Biochemist: An arginine on one strand of the target sits beside a tyrosine and a valine, a charge at the edge of a greasy patch. What protein is this?

Structural biologist: A type II toxin-antitoxin system RelE/ParE family toxin from Planctomycetales. All structures and binding effects here are computed, not measured.

Biochemist: The target reads: MSRRVSLTDRARRQLDDAAEWWSKNRSAEQAERWADLFTQAILDLGESAQRQPRARESKSLPIELRELLFGLGKKPSHRALFAIRPDQVVVYAIRHVSQSDVGIDDL

The starting minibinder, 88 residues long, reads: GLSPEERLYRALDKNTYELDPRLVRAARAFLAFLAELLGDDFDDDDFDDDFDDDDAGAAGAASSPAARLRWELYKALWRIFPFHRRAQ

Folding the sequences together gives this model.
Amino acid sequence: MSRRVSLTDRARRQLDDAAEWWSKNRSAEQAERWADLFTQAILDLGESAQRQPRARESKSLPIELRELLFGLGKKPSHRALFAIRPDQVVVYAIRHVSQSDVGIDDL
Amino acid sequence: GLSPEERLYRALDKNTYELDPRLVRAARAFLAFLAELLGDDFDDDDFDDDFDDDDAGAAGAASSPAARLRWELYKALWRIFPFHRRAQ
């Protein structure tokens, strides 16, 4: 039941960019905590991916896309968009929750 | 031939990086060691991650020099020597 978890090159870059945004706009401490805990939540998708809800974009895409919501505070700040493959979970995008819908060109 | 869905997965999955749980744990242990060494131990109370308000007054001003150094080392670990490998 546990699957390995992978990120596309784009998703990895998006994770790094979001963490840098936190460091510039909040604090180094919050950036580190956010990046550490979100990475752990993403890794935990190896066991939890099937329990995550489908992303709203999934109905418009030729693949089944699910989302993991994450934030340090009381409400989520970011979403990780992923698909479940037979042998792995692949995260295709990490987006702020306020960003517009993901299309195929964003994956 | 491949279905449209399968063709798309092949294109999307070409350049992937696997998160290795052992390397993630090692990186976290290293950062914990740096926190102990530098003496920077902060509470994780009430972090502000509400993107609806642009609050510039708290940013950066709360960070200690040790916390800033630790953040730069964390970034170097992630970017220069990523502790996970490209997926096959």

With every mutation made on the binder, and the best design so far as parent, what does A11→K + D13→S + N15→L + E72→R do?

Structural biologist: Computed binding drops sharply, and no reliable pose emerges. In helix 1, D13 pairs with that arginine, target R85, and hydrogen-bonds to target Y92. Serine cannot supply the charge, which may contribute.

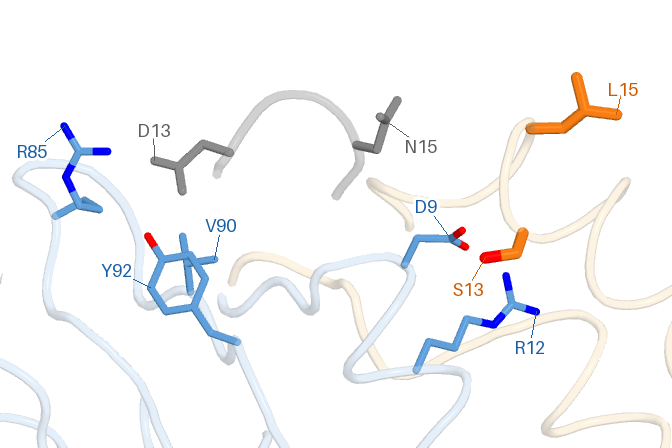
D13→S and N15→L near target D9, R85 and Y92, with old side chains gray, new ones orange and target residues blue. Here and below, any dashes link polar atoms that lie close in one sampled model; the text counts only contacts that most of the models share.

Biochemist: And E5→D + D49→N + A62→E?

Structural biologist: Computed binding holds level. These positions are peripheral: N49 in helix 3 only grazes target L72 and G73, and the others make no lasting contact.

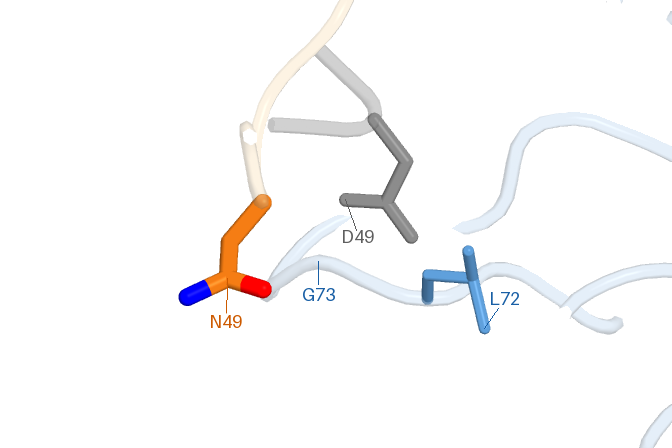
D49→N beside target L72 and G73.

Biochemist: What about N15→L + R79→Q + P82→K?

Structural biologist: Computed binding plunges, leaving no trustworthy pose. In helix 4, lysine replaces a proline resting on target R12, so repulsion is possible. N15→L also recurs, in the loop whose backbone bonds to target D9, but neither is isolated.

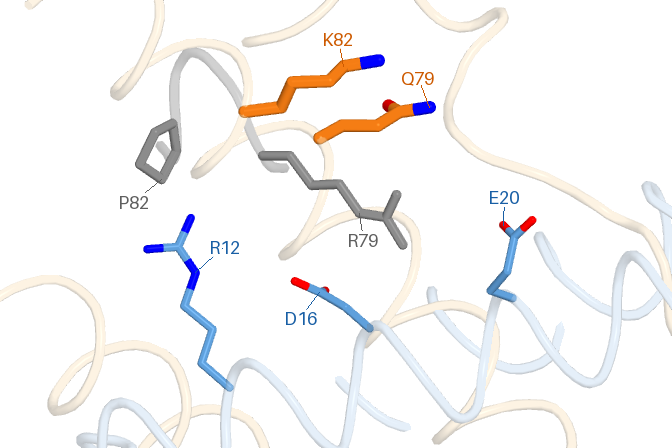
P82→K and R79→Q near target R12, D16 and E20.

Biochemist: Does F42→M + F51→Y + A58→R + H84→Q matter?

Structural biologist: Computed binding hardly moves. In helix 3, Y51 keeps target H96 but leaves W21 and W22, while loop residue R58 approaches the like-charged target R26. Both look costly, so the contacts don't explain the tolerance.

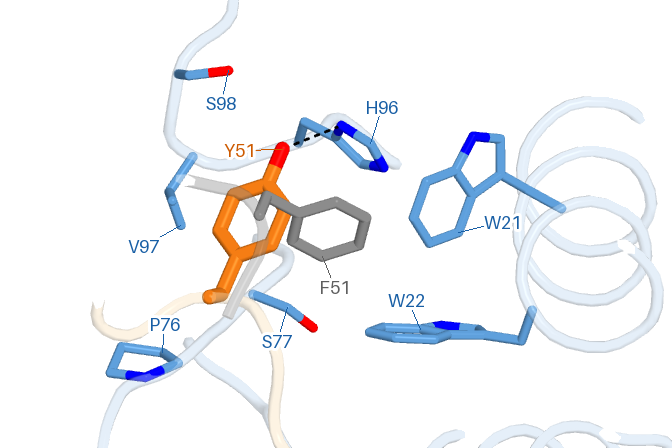
F51→Y near target W21, W22 and H96.

Biochemist: How about D13→E + N15→R + D49→S + K75→Q?

Structural biologist: No real change in computed binding. The longer E13 keeps the bonds to target R85 and Y92 and adds packing, including on V90. R15 preserves the backbone bond to target D9. Q75 reduces a salt bridge with target E20 to a hydrogen bond, perhaps offsetting any gain.

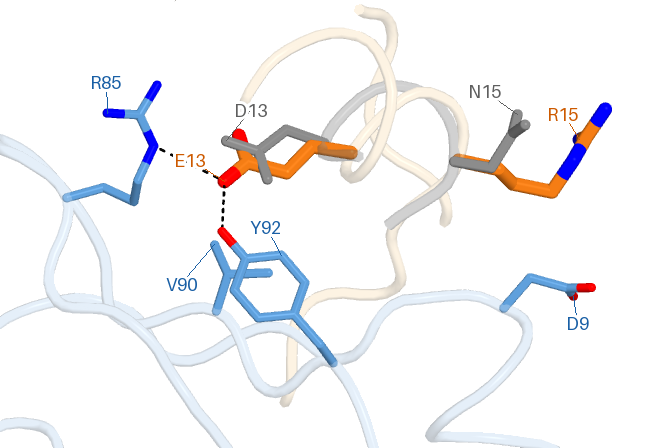
D13→E and N15→R with target D9, R85, V90 and Y92.

Biochemist: Take E5→L + L19→Y + A62→L.

Structural biologist: Computed binding goes far down, and the pose is uncertain. L19, just after the binder's strand, bonds to the backbone of target V5 and nestles against L7, T39 and L43. Tyrosine may fit that hollow poorly.

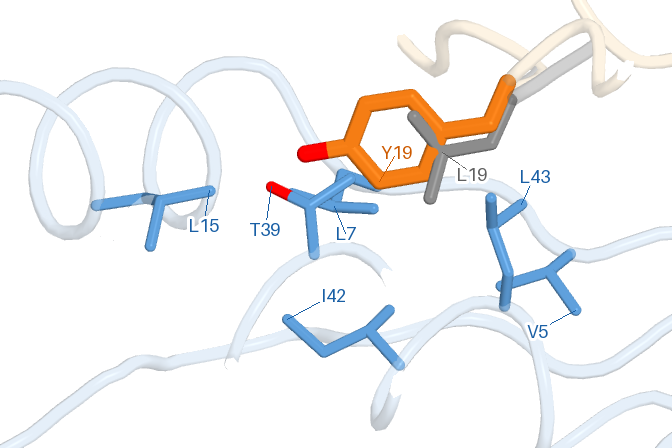
L19→Y among target V5, L7, T39 and L43.

Biochemist: And F42→Y + A58→G + G60→A + A61→R?

Structural biologist: Computed binding goes up, making this the parent. Y42 still lies on target E29. In the loop before helix 4, the backbone bond to target R26 passes from G60 to R61, while A60 bonds to and packs against target N25. Fuller backbone pairing plausibly helps, though credit belongs to the set.

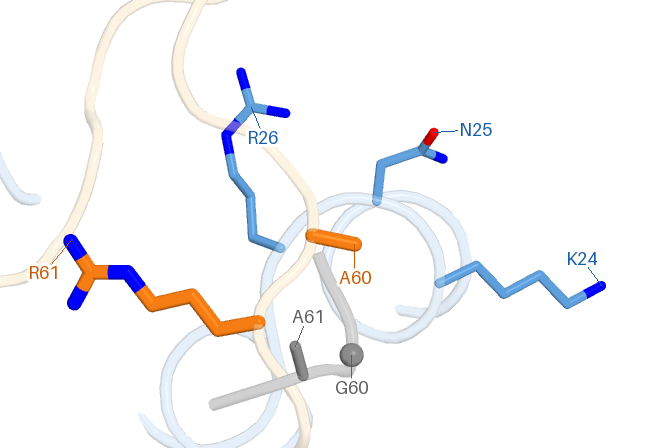
G60→A and A61→R alongside target K24, N25 and R26.

Biochemist: What comes of E18→D + Y42→Q + D44→T + F83→Y?

Structural biologist: Computed binding stays about the same, so the parent stands. On the strand, D18 retains the salt bridge with target R4 and adds a hydrogen bond to S6. Q42 hydrogen-bonds to target E29, and the ring at 83 moves from target L7 to R12. Extra hydrogen bonds need not pay, since they replace bonds to water.

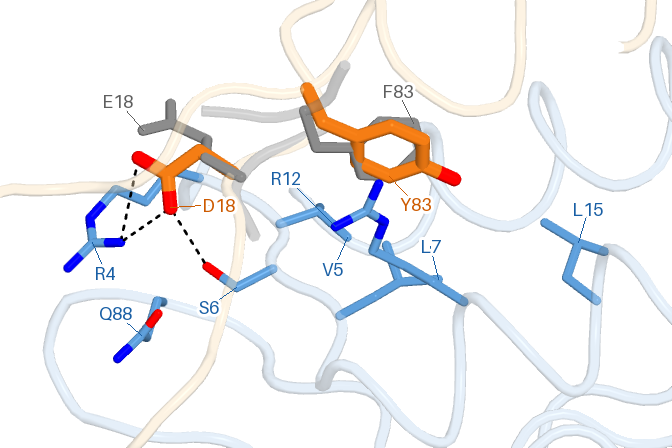
E18→D and F83→Y near target R4, S6, L7 and R12.

Biochemist: What of D13→E + K75→R + P82→F?

Structural biologist: Computed binding rises, and this becomes the parent. E13 again packs against target R85 and Y92. R75's broad guanidinium bridges target D16 as well as E20. F82 covers target R12 and L15, where proline only brushed R12, and binder W78 gains target L15 and D16. Since E13 appeared earlier without benefit, I suspect helix 4, but cannot separate the mutations.

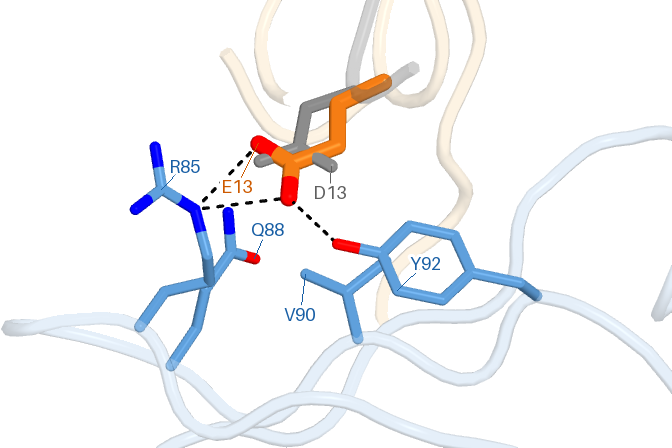
D13→E with target R85, V90 and Y92.

Biochemist: Then L19→V + Y74→K + R75→V?

Structural biologist: A large fall in computed binding. The shorter V19 keeps its backbone bond but loses target I42, and V75 abandons target D16 and E20. A new salt bridge from K74 in helix 4 to target D36 apparently cannot compensate.

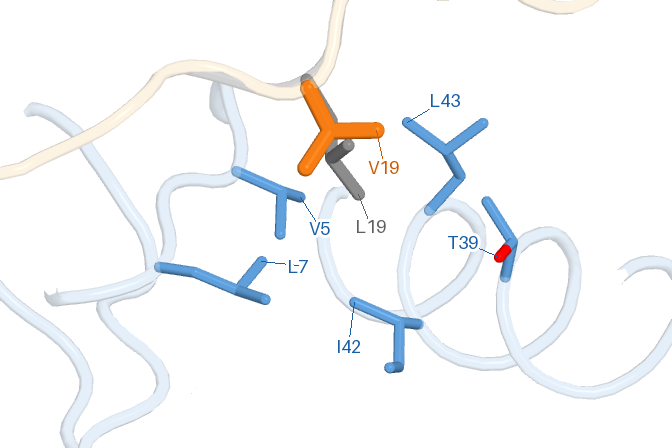
L19→V near target V5, I42 and L43.

Biochemist: How does E5→R + Y9→L + E18→I + F82→Q fare?

Structural biologist: Computed binding goes down steeply, without a dependable pose. The parent's Y9 in helix 1 lies on target I63 and R85, and F82 on R12 and L15. Removing both rings could weaken separate anchors at once.

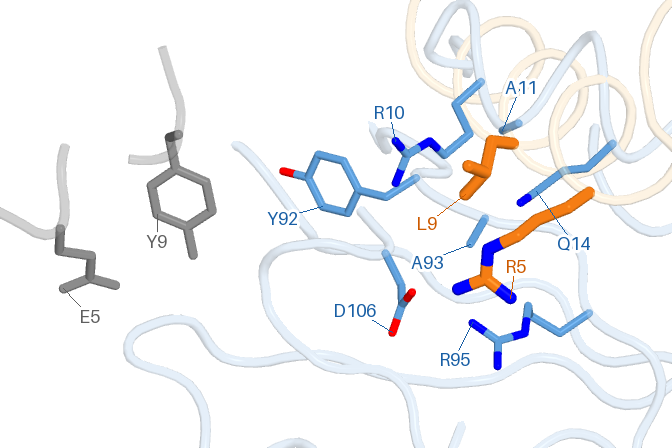
Y9→L and E5→R, with target R10, Y92 and D106 among the residues drawn.

Biochemist: And E5→R + L19→K + V24→I?

Structural biologist: Computed binding is much lower. K19 loses the backbone bond to target V5 and the packing on I42 and L43, a hydrophobic spot presumably unsuited to charge. In helix 2, I24 keeps target L43 but loses T39.

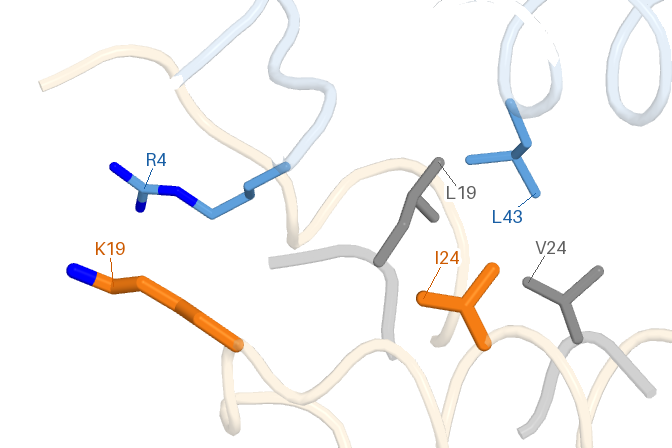
L19→K and V24→I near target R4 and L43.

Biochemist: What happens with P21→F + L31→E + Y74→R + R75→T?

Structural biologist: Computed binding sinks heavily. E31 puts an acid on helix 2 beside target E32 and D36, where leucine packed, and T75 gives up the bridges to target D16 and E20. Both probably hurt, despite R74 pairing with target D36.

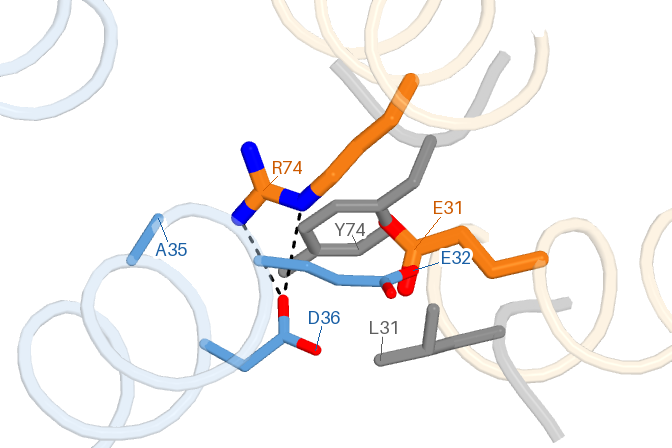
Y74→R and L31→E facing target E32, A35 and D36.

Biochemist: Consider E5→D + Y9→F + T16→I + E18→D.

Structural biologist: Computed binding goes down, and the pose shifts. Helix 1 leaves target P62 and I63, bringing D5 near the like-charged target E32, while strand residues I16 and D18 lose target T8 and R4. D18 was tolerated before, which points toward the other mutations or the combination.

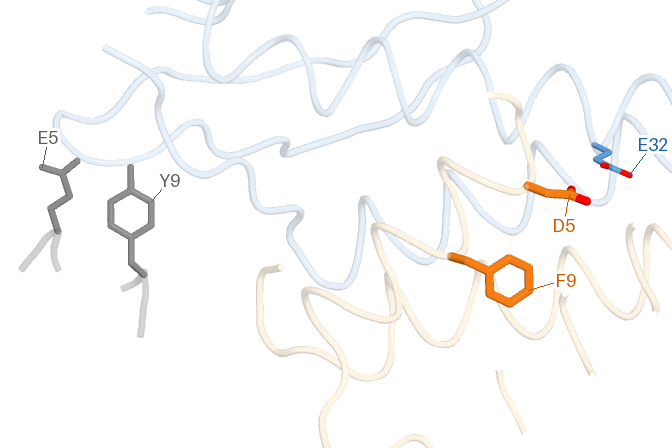
Y9→F and E5→D with target E32.

Biochemist: What about Y9→L + T16→V + L19→H + W78→Y?

Structural biologist: Computed binding falls a long way, with no credible pose. The parent's W78 spreads over target L15, D16, A19 and A35 and hydrogen-bonds to T39. Tyrosine may not reproduce that fit, but binder Y9 and L19 are gone too.

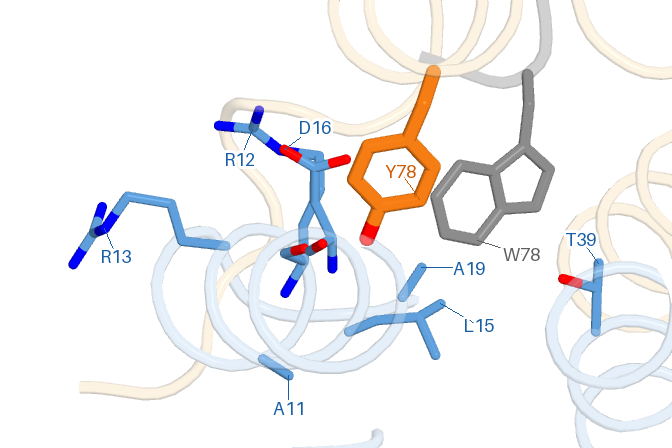
W78→Y near target L15, D16, A19 and T39.

Biochemist: And L8→Y + Y9→F + A59→F + R79→Q?

Structural biologist: Down goes computed binding. Y8 leaves target P62 and I63, and F9 moves over that hydrophobic patch, giving up target R85. Q79 retains only a hydrogen bond to target D16 in place of a salt bridge. The new packing seemingly doesn't repay those losses.

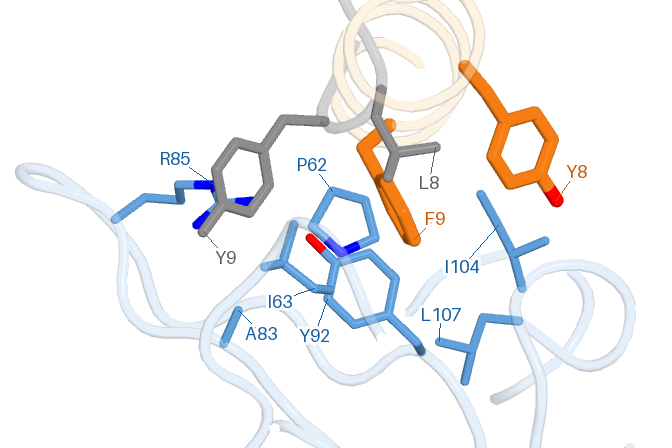
Y9→F and L8→Y by target P62, I63, R85 and I104.

Biochemist: How is L19→Y + P21→V + F47→E?

Structural biologist: Computed binding declines sharply. Y19 touches target T39 and L43 but loses the V5 backbone bond, and binder V24 comes away too, suggesting crowding. In helix 3, E47 forfeits the ring's packing on target E29, Q30 and R33.

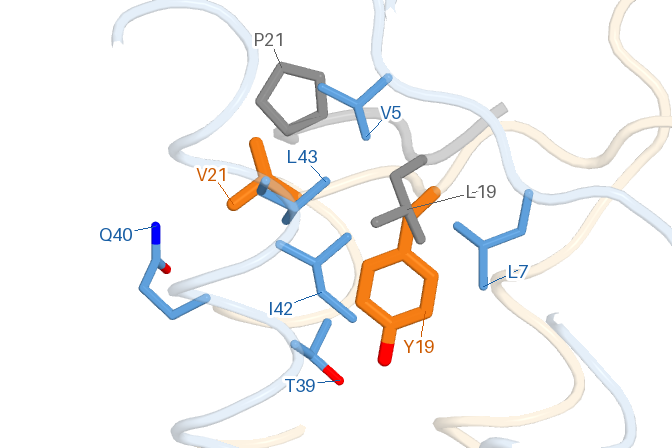
L19→Y and P21→V near target V5, T39 and L43.

Biochemist: What does D52→E + A67→V + R68→H + Y74→F give?

Structural biologist: Lower computed binding. V67 still meets target E29, and F74 spreads from target D36 onto E32 and A35, so local contacts don't explain it. Binder V24 and L31 lose packing, which might matter.

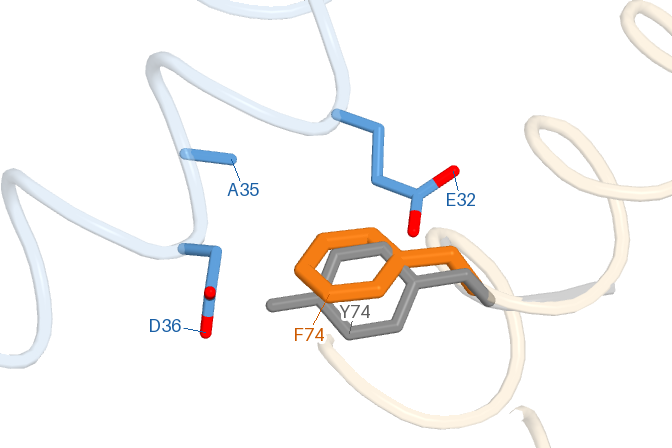
Y74→F against target E32, A35 and D36.

Biochemist: And L31→F + F51→H + F83→L?

Structural biologist: Computed binding goes down. F31 only skims target E32, H51 leaves target Q30 and L72, and L83 leaves target R12. Lost packing is the likely cost.

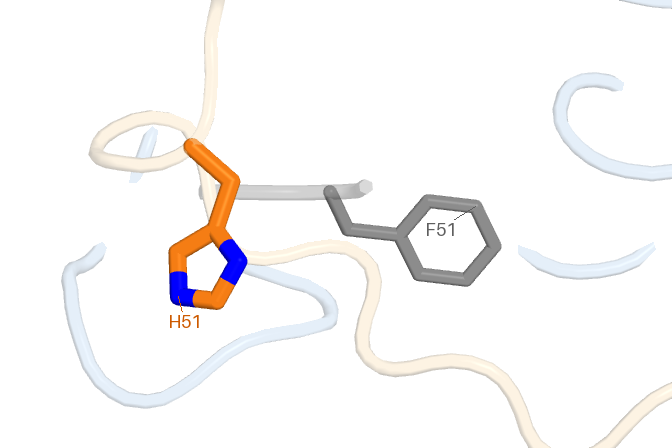
F51→H, with no target residue near enough to draw.

Biochemist: Which design is best overall?

Structural biologist: The one combining F42→Y + A58→G + G60→A + A61→R with D13→E + K75→R + P82→F. Its computed binding is far above the start's, with a confidently predicted interface.

Its sequence is: GLSPEERLYRALEKNTYELDPRLVRAARAFLAFLAELLGDDYDDDDFDDDFDDDDAGGAARASSPAARLRWELYRALWRIFFFHRRAQ

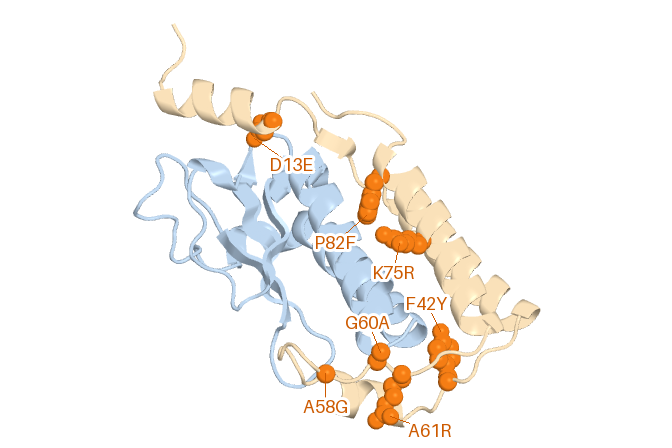
The final complex, target pale blue and binder pale orange, with side chains changed from the start as orange spheres.

Biochemist: So what does this target want?

Structural biologist: The predictions favor binder L8, Y9 and L12 over the target's patch around I63, Y92 and I104, with an acid at 13 for target R85. They favor backbone pairing with target V5, L7 and D9, and with N25 and R26. Leucine at 19 suits target I42 and L43. Helix 4 does best with W71, W78 and F82 lying along the target's helices, and R75 and R79 facing its acidic D16 and E20.

They disfavor replacing L19 or Y9, short neutral residues at 75, an acid at 31, and giving up aromatic packing, although each of those changes comes bundled with other mutations.